# A minibinder against an MPN domain-containing protein

The starting design is an 85-residue minibinder that lays its fifth strand alongside a strand of its target, an MPN domain-containing protein from Gammaproteobacteria. All structures and outcomes here are a model's predictions, plausible but untested by experiment.

Target sequence: MDTFTLPRPLVNTILNQAQQSPDKEICGLIGGRDGRAEHCYPIDNAALDRTRRFQMDPRAQIETMRHMRDKGEALIAIYHSHPRAPALPSVTDLSEASYPEAVYLIVSLNTIGVLEMAAFRIKDRRAEEIALQLA

Starting binder sequence: MVVRLGDVEVTVSEDGRDIEAVGPGFNLRIHEDPSGRLRKQAVFLGVEPDDVDPDETPAERRERLRRRARRYLREILRLRRALRQ

Here is the predicted structure of the unmutated complex.
Amino acid sequence: MDTFTLPRPLVNTILNQAQQSPDKEICGLIGGRDGRAEHCYPIDNAALDRTRRFQMDPRAQIETMRHMRDKGEALIAIYHSHPRAPALPSVTDLSEASYPEAVYLIVSLNTIGVLEMAAFRIKDRRAEEIALQLA
Amino acid sequence: MVVRLGDVEVTVSEDGRDIEAVGPGFNLRIHEDPSGRLRKQAVFLGVEPDDVDPDETPAERRERLRRRARRYLREILRLRRALRQ
Repeated sequence: MDTFTLPRPLVNTILNQAQQSPDKEICGLIGGRDGRAEHCYPIDNAALDRTRRFQMDPRAQIETMRHMRDKGEALIAIYHSHPRAPALPSVTDLSEASYPEAVYLIVSLNTIGVLEMAAFRIKDRRAEEIALQLA
Repeated sequence: MVVRLGDVEVTVSEDGRDIEAVGPGFNLRIHEDPSGRLRKQAVFLGVEPDDVDPDETPAERRERLRRRARRYLREILRLRRALRQ
């Protein structure tokens, strides 16, 4: 089974970001070397309706990807949150995904006391869920 | 201080204000701020490599994992209350 390993410090960063804006979708990038997730880069959500959509601020996205490249990091994962939906890609998530080699991490806050996190690869408007391992 | 609760390892800071619990498909941090308020950050995974039951639908698996995570959270909060006494 294909497995994505996510270091617990990065999990904590993502959860902090999501819980600071529980009514709006948050998003960001994860970079790393040799296929390993190493750094989390939160990015402002510039969508017009942030309660139901995310769109990474285009300038911040470009600058962050340049920063990662300058450090020798590749794009490993893209993450965002669902304040009121399950940890599954929406129709919009599927249609707008443009990085088929990256892992898409979704955090759902639509739970009782415990958040859910799930990982996917998205290509051709289809998602394949992959196993997460926390490390 | 380190305590084990089944498959979960719980670490409590010296001042008792911070708890970290880690286990298969589960991560929890609890922080007590100076006013005594708790901030709880708990997450569970939708799919874990070694947690597949062939007789479950994906929805049933997610609910089972969700129930397990809520049980861990409840146990850890109970442990915290006991340590505060």

Binder residues Ala42, Phe44 and Gly46 form backbone hydrogen bonds with the target strand at Leu115 and Met117. The binder's sheet also meets a target helix bearing Arg8, Asn12, Asn16 and Gln19, while its own helix lies over target Val114 and Glu116.

Every mutation is in the binder. Each mutant is built from and compared with the parent, meaning the best design so far.

## The pairing strand and its loop

The first mutant has glutamate in place of Val47, a loop residue that rests against target Met1, Glu129 and Ala131 and pairs its backbone with target Leu132. The mutation is predicted to be strongly deleterious. The model cannot place the binder reliably, perhaps because a carboxylate is poorly suited to a snug site beside target Glu129.

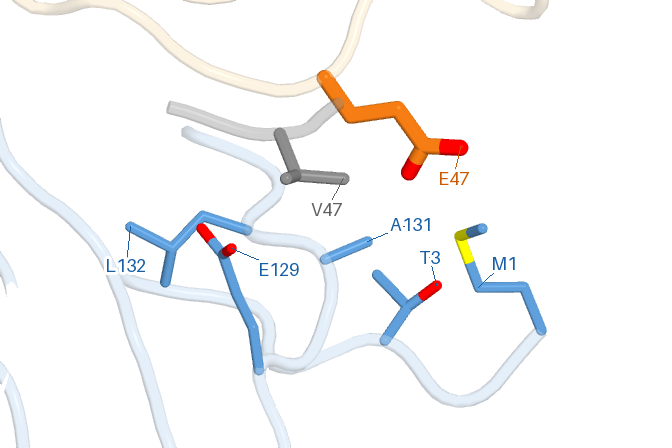
Glutamate in place of Val47, overlaid on the parent's pose near target Met1, Glu129, Ala131 and Leu132, with the old side chain gray, the new one orange and target residues blue. Only one of the repeated predictions is pictured each time, with dashes for its possible hydrogen bonds; some don't hold up in repeat predictions, and the text doesn't count them.

Next comes valine in place of Gln41, which hydrogen-bonds from the pairing strand to target Asn16 and Gln19. This mutant comes out behind in the prediction, and its position on the target is uncertain. Valine is short and has no amide, so the loss of those bonds is a likely cause.

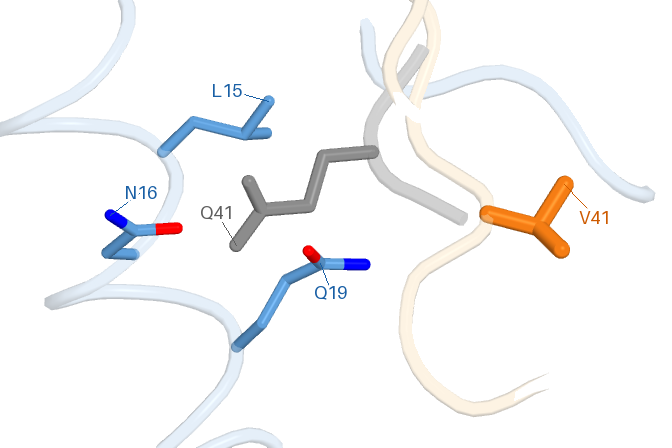
Valine in place of Gln41, beside target Leu15, Asn16 and Gln19.

## Around target Arg8 and Glu129

Aspartate in place of Val22 is paired with proline in place of Glu48. The valine, on the third strand, leans on target Arg8, while the loop glutamate only grazes target Ala131 and Leu132. The pair is predicted to be beneficial, and this mutant becomes the parent. Asp22 adds a salt bridge to target Arg8, and Pro48 makes little contact. The charge pair or a stiffer loop could be responsible, but the comparison cannot separate them.

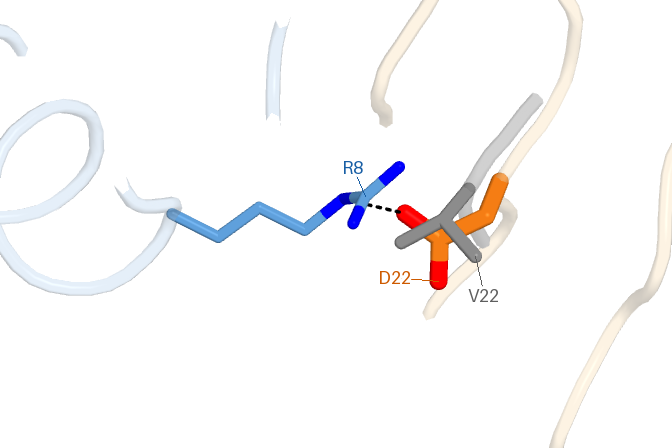
Aspartate in place of Val22, next to target Arg8.

Asparagine goes in place of both Pro49, which touches target Gln133, and Arg62, which forms salt bridges from the binder helix to target Glu116 and Glu129. The prediction puts this mutant far behind, with no dependable arrangement of the complex. Removing a positive charge from an acidic patch plausibly hurts, as might loosening the loop.

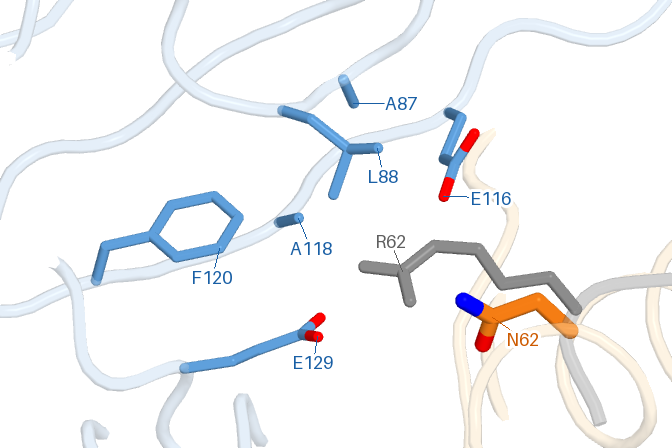
Asparagine in place of Arg62, overlaid on the parent's pose near target Leu88, Glu116 and Glu129.

On the fourth strand, glutamine goes in place of Asn27, which in this parent only brushes target Arg8, Asn12 and Leu134. The mutant comes out ahead in the prediction and is carried forward. Gln27 hydrogen-bonds to target Arg8 and Asn12 and lies against Arg8 and Val11, although binder Arg29 loses its contact with target Asn12. The extra methylene probably brings the amide within reach of the helix.

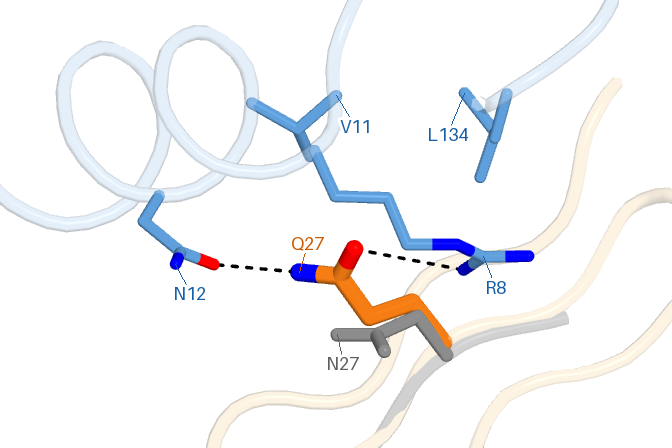
Glutamine in place of Asn27, among target Arg8, Val11, Asn12 and Leu134.

In the binder helix, asparagine is tried in place of Arg61, a salt-bridge partner of target Glu129. The predicted effect is strongly deleterious, and the binder no longer settles into a clear position. A short, neutral side chain cannot replace the bridge, which suggests that this charge pair matters.

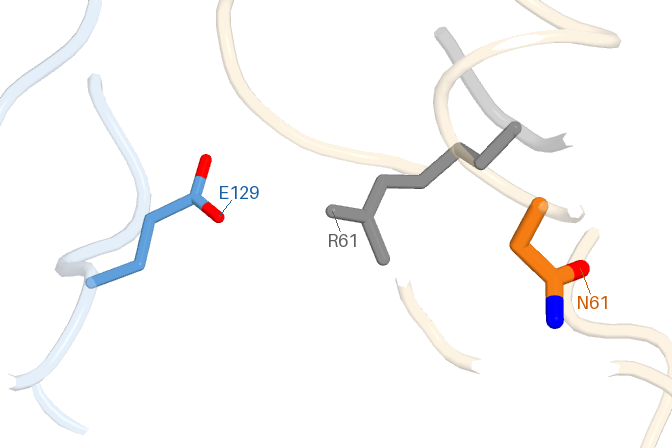
Asparagine in place of Arg61, with target Glu129.

## The central strand and its flanking contacts

One mutant combines threonine in place of Phe44 with lysine in place of Arg61. The phenylalanine covers target Val114, Leu115 and Glu116, and the arginine pairs with target Glu129. Together they come out far behind in the prediction. Thr44 keeps the backbone pairing but no longer presses against target Leu115, and Lys61 finds no lasting partner despite its charge. Reduced nonpolar surface and shorter reach may both contribute.

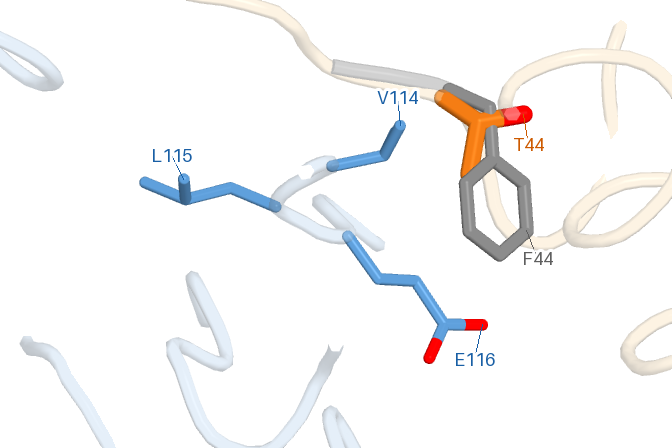
Threonine in place of Phe44, over target Val114, Leu115 and Glu116.

Valine in place of Gln41 returns, now with glutamate in place of Arg62. In the parent, the glutamine meets target Leu15, Asn16 and Gln19, and the arginine bridges target Glu116 and Glu129. The combination is predicted to be highly deleterious and yields no trustworthy complex. The drop exceeds that of valine alone, consistent with repulsion between carboxylates, though the parents differ.

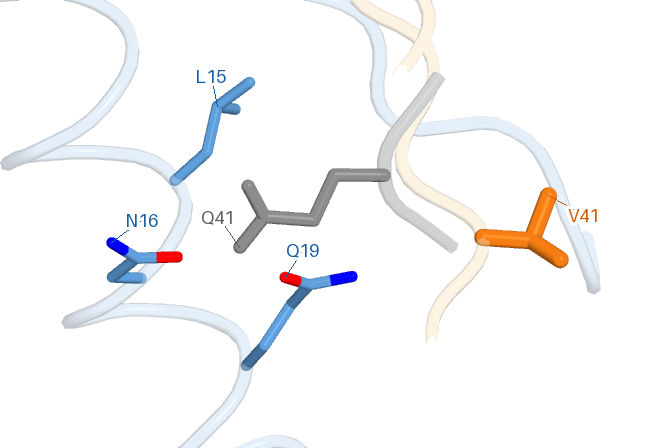
Valine in place of Gln41, facing target Leu15, Asn16 and Gln19.

Asparagine in place of Gln27 accompanies aspartate in place of Phe44. The former site hydrogen-bonds to target Arg8 and Asn12, and the latter spans target Val114 to Glu116. In the prediction this mutant falls far behind, and its placement is unresolved. An acid replacing an aromatic ring beside target Glu116 is a reasonable suspect, but its effect is not isolated.

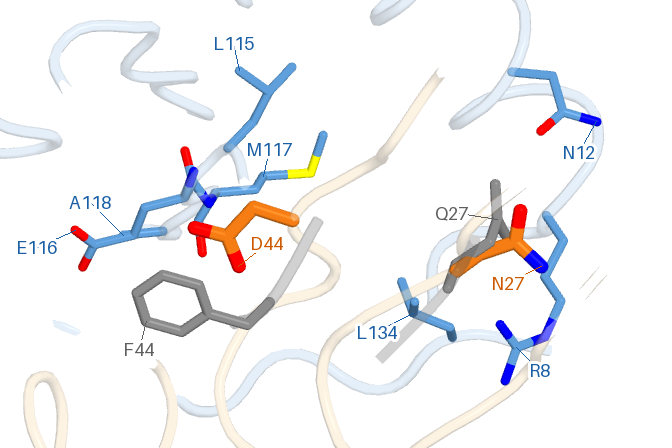
Aspartate in place of Phe44 and asparagine in place of Gln27, overlaid on the parent's pose near target Arg8, Asn12, Leu115 and Glu116.

Asparagine in place of Gln27 is then combined with proline in place of Gly23. Both old residues hydrogen-bond to target Arg8, the glycine through its backbone. The result is predicted to be neutral, so the parent stays. The binder shifts: Pro23 has no stable contact, Asn27 meets target Leu134, and Asp22 lets go of target Arg8. New links may compensate, with binder Glu20 forming a salt bridge to target Arg8, and binder Arg29 and Arg39 hydrogen-bonding to target Asn12 and Gln19, respectively.

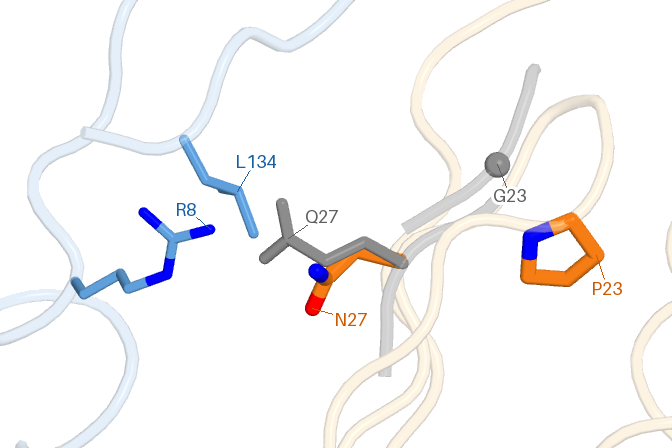
Asparagine in place of Gln27 and proline in place of Gly23 near target Arg8 and Leu134, with the parent overlaid on the mutant's pose.

Within the pairing strand, serine goes in place of Ala42 and valine in place of Phe44. Both original residues touch target Val114 and bond to the target's backbone. This pair is predicted to be severely deleterious. Ser42 merely skims target Leu15, Val44 hardly reaches target Leu115 and Met117, and binder Arg70 loses its hydrogen bond to target Ile112. The backbone pairing at both positions disappears, suggesting that it depends on side-chain fit.

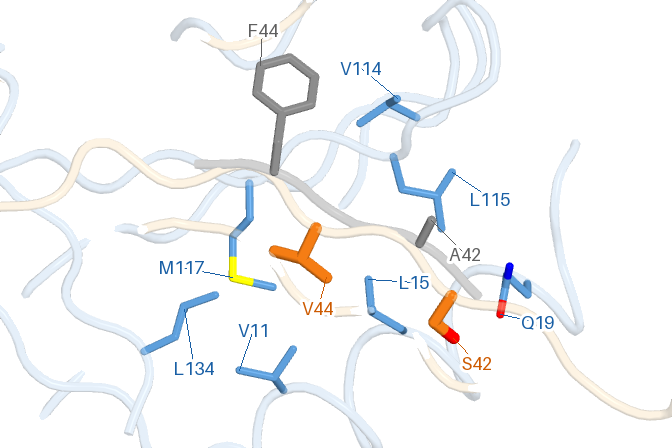
Valine in place of Phe44 and serine in place of Ala42, with target Leu15, Val114, Leu115 and Met117.

The next mutant carries glutamate in place of Leu45, which nestles against target Leu132 and Leu134, and lysine in place of Arg61, the partner of target Glu129. It comes out far behind in the prediction, without a well-defined docking position. A charge between leucines is probably costly, and the lysine may again miss its salt bridge.

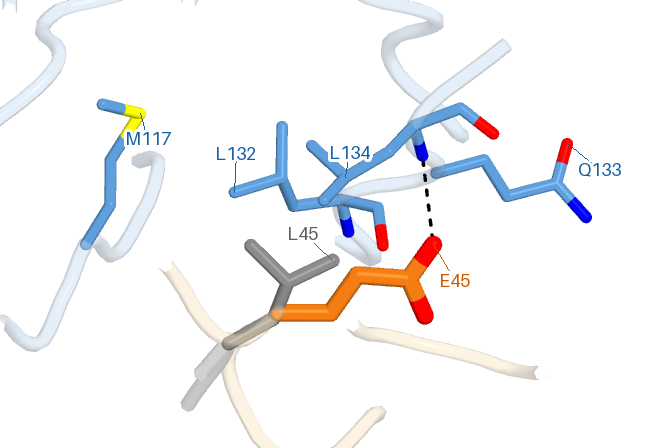
Glutamate in place of Leu45, near target Met117, Leu132 and Leu134.

## Along the target helix

Valine is restored in place of Asp22, which lies against target Arg8 and forms a salt bridge with it. The mutation is predicted to be about neutral and is not kept. Val22 still touches the arginine. Binder Gly23 and Phe26 lose their backbone bonds to it, while binder Arg29 gains a hydrogen bond to target Asn12. The salt bridge from position 22 therefore appears dispensable in this parent.

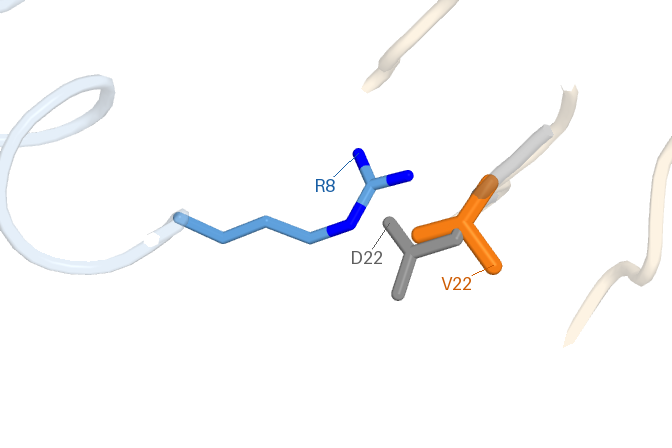
Valine in place of Asp22, against target Arg8.

Glutamate in place of Gln27 comes with isoleucine in place of Val43. The glutamine bonds to target Arg8 and Asn12, and the valine sits among target Leu15, Leu115 and Glu116. These mutations are predicted to be strongly deleterious. No reliable complex emerges, so contacts cannot explain the result. Isoleucine may crowd a tight site, or the loss of glutamine's hydrogen-bond donor may matter.

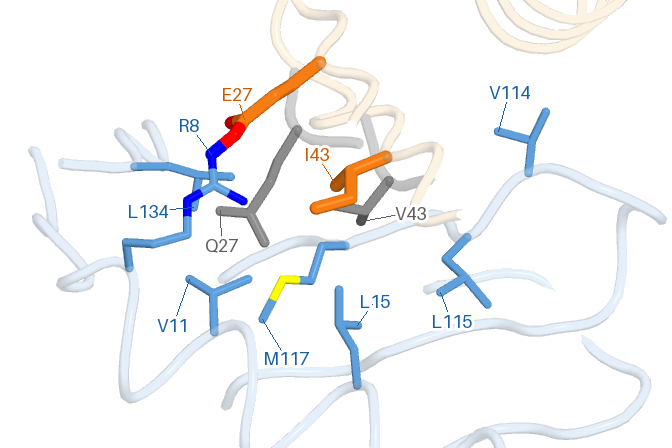
Isoleucine in place of Val43 and glutamate in place of Gln27, near target Arg8, Val11, Leu15 and Leu115.

Phenylalanine goes in place of Gln41, the hydrogen-bond partner of target Asn16 and Gln19, and aspartate in place of Pro49, which adjoins target Gln133. The prediction leaves this mutant far behind. Phe41 lies along target Leu15, Asn16 and Gln19 without hydrogen bonds, while Asp49 bonds to target Thr3 and the backbone of Leu132. As with valine at position 41, the missing amide may be the cost, though the loop mutation could share the blame.

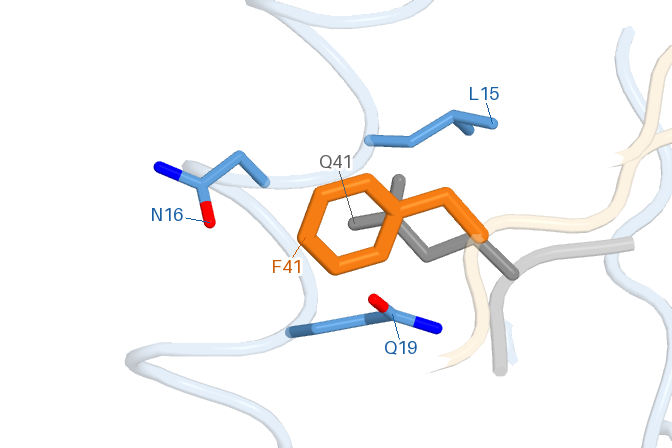
Phenylalanine in place of Gln41, alongside target Leu15, Asn16 and Gln19.

Another mutant has methionine in place of Val43 and proline in place of Arg70. The valine contacts target Leu15, Leu115 and Glu116, and the arginine touches target Val114 and bonds to the backbone of Ile112. A large deleterious effect is predicted. Met43 trades target Glu116 for Met117, Pro70 lacks the hydrogen bond, and binder Leu73 leaves target Gly113. Proline likely distorts the binder helix, and methionine's bulk may add strain.

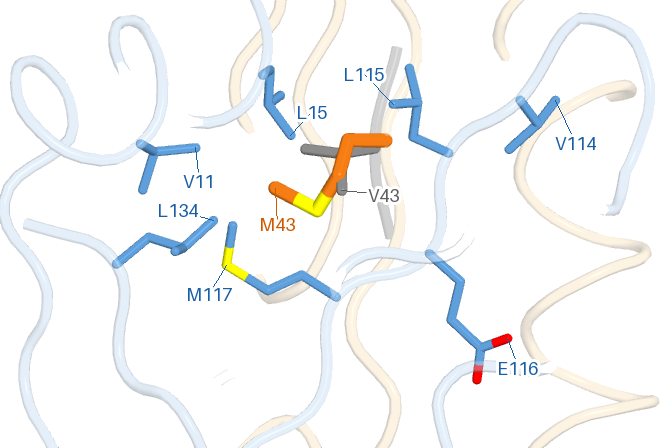
Methionine in place of Val43, among target Leu15, Leu115, Glu116 and Met117.

On the third strand, aspartate in place of Glu20 joins valine in place of Asp22. Glu20 has no consistent target contact, whereas Asp22 pairs with target Arg8. This mutant comes out ahead in the prediction and becomes the parent. Asp20 takes over the salt bridge, Val22 rests against the same arginine, and Gln27 gains contact with target Leu134. Since valine alone is neutral, the gain probably comes from Asp20, by itself or together with Val22.

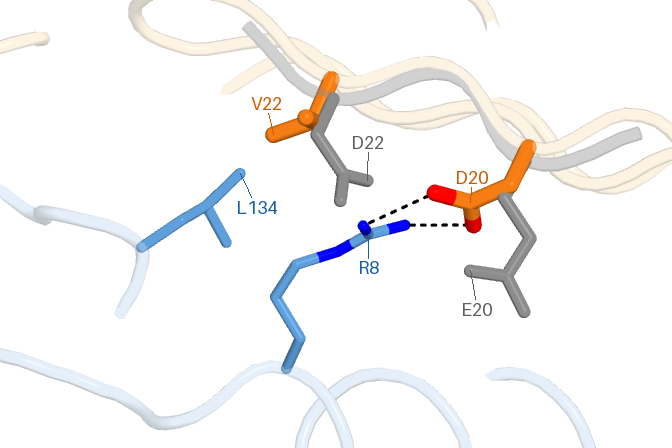
Aspartate in place of Glu20 and valine in place of Asp22, with target Arg8 and Leu134.

## Near target Leu134 and Asn12

Histidine is tried in place of Leu45, which sits against target Leu132 and Leu134. It is predicted to be strongly deleterious. His45 keeps both contacts and adds a hydrogen bond to the backbone of target Leu132, while binder Gln27 parts from target Leu134. The contacts hardly explain so large a drop, but partly burying a polar ring may cost more than the bond returns.

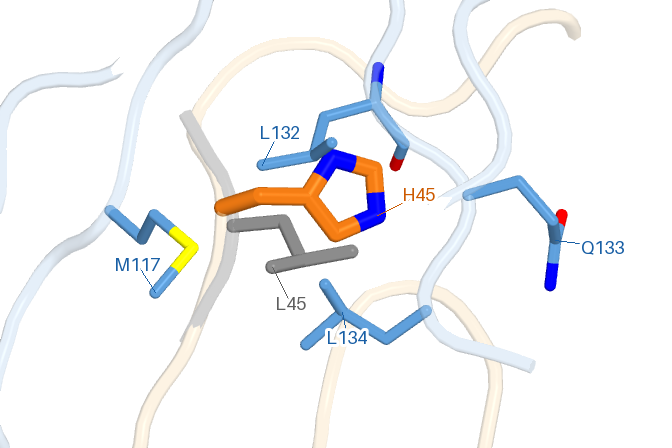
Histidine in place of Leu45, beside target Met117, Leu132 and Leu134.

The fourth strand receives aspartate in place of Phe26, which only just reaches target Leu134, and glycine in place of Arg29, which leans on target Asn12. The mutant comes out far behind in the prediction, and the model is unsure where it sits. Both new residues are poor strand formers, so the binder's own sheet may be weakened.

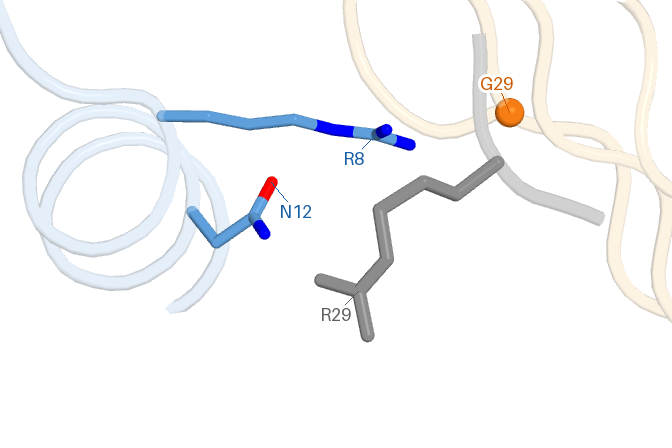
Glycine in place of Arg29, near target Arg8 and Asn12.

## The interface as a whole

The best design overall has aspartate in place of Glu20, glutamine in place of Asn27 and proline in place of Glu48, with position 22 back at valine. It comes out far ahead of the start in the prediction, and its interface is modelled with confidence.

Final binder sequence: MVVRLGDVEVTVSEDGRDIDAVGPGFQLRIHEDPSGRLRKQAVFLGVPPDDVDPDETPAERRERLRRRARRYLREILRLRRALRQ

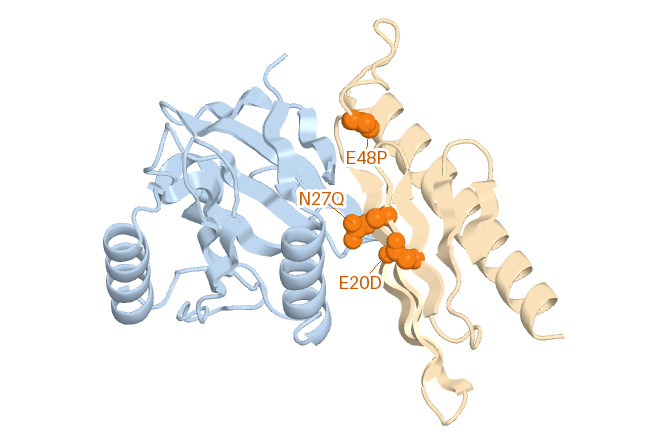
The final complex, with the target pale blue, the binder pale orange and side chains that differ from the start as orange spheres.

The predictions favor a binder strand that pairs with target Leu115 and Met117, supported by closely fitting nonpolar side chains. On the binder, these are small Ala42 and Val43, aromatic Phe44, and aliphatic Leu45 and Val47. Single mutations support the last two, while the others are tested only in combinations.

Around this core, the predictions favor polar groups with suitable reach. Binder Gln27 and Gln41 offer amides to the target helix, and binder Asp20 pairs with target Arg8 while Val22 lies against it. Binder Arg61 and Arg62 complement the acidic patch of target Glu116 and Glu129. The separate contribution of binder Pro48 remains unknown.

The predictions argue against charged or polar replacements in the nonpolar core, and against removing the amide at binder position 41 or the arginines facing the acidic patch. Less directly, they also disfavor proline within the binder helix and poor strand formers in its fourth strand.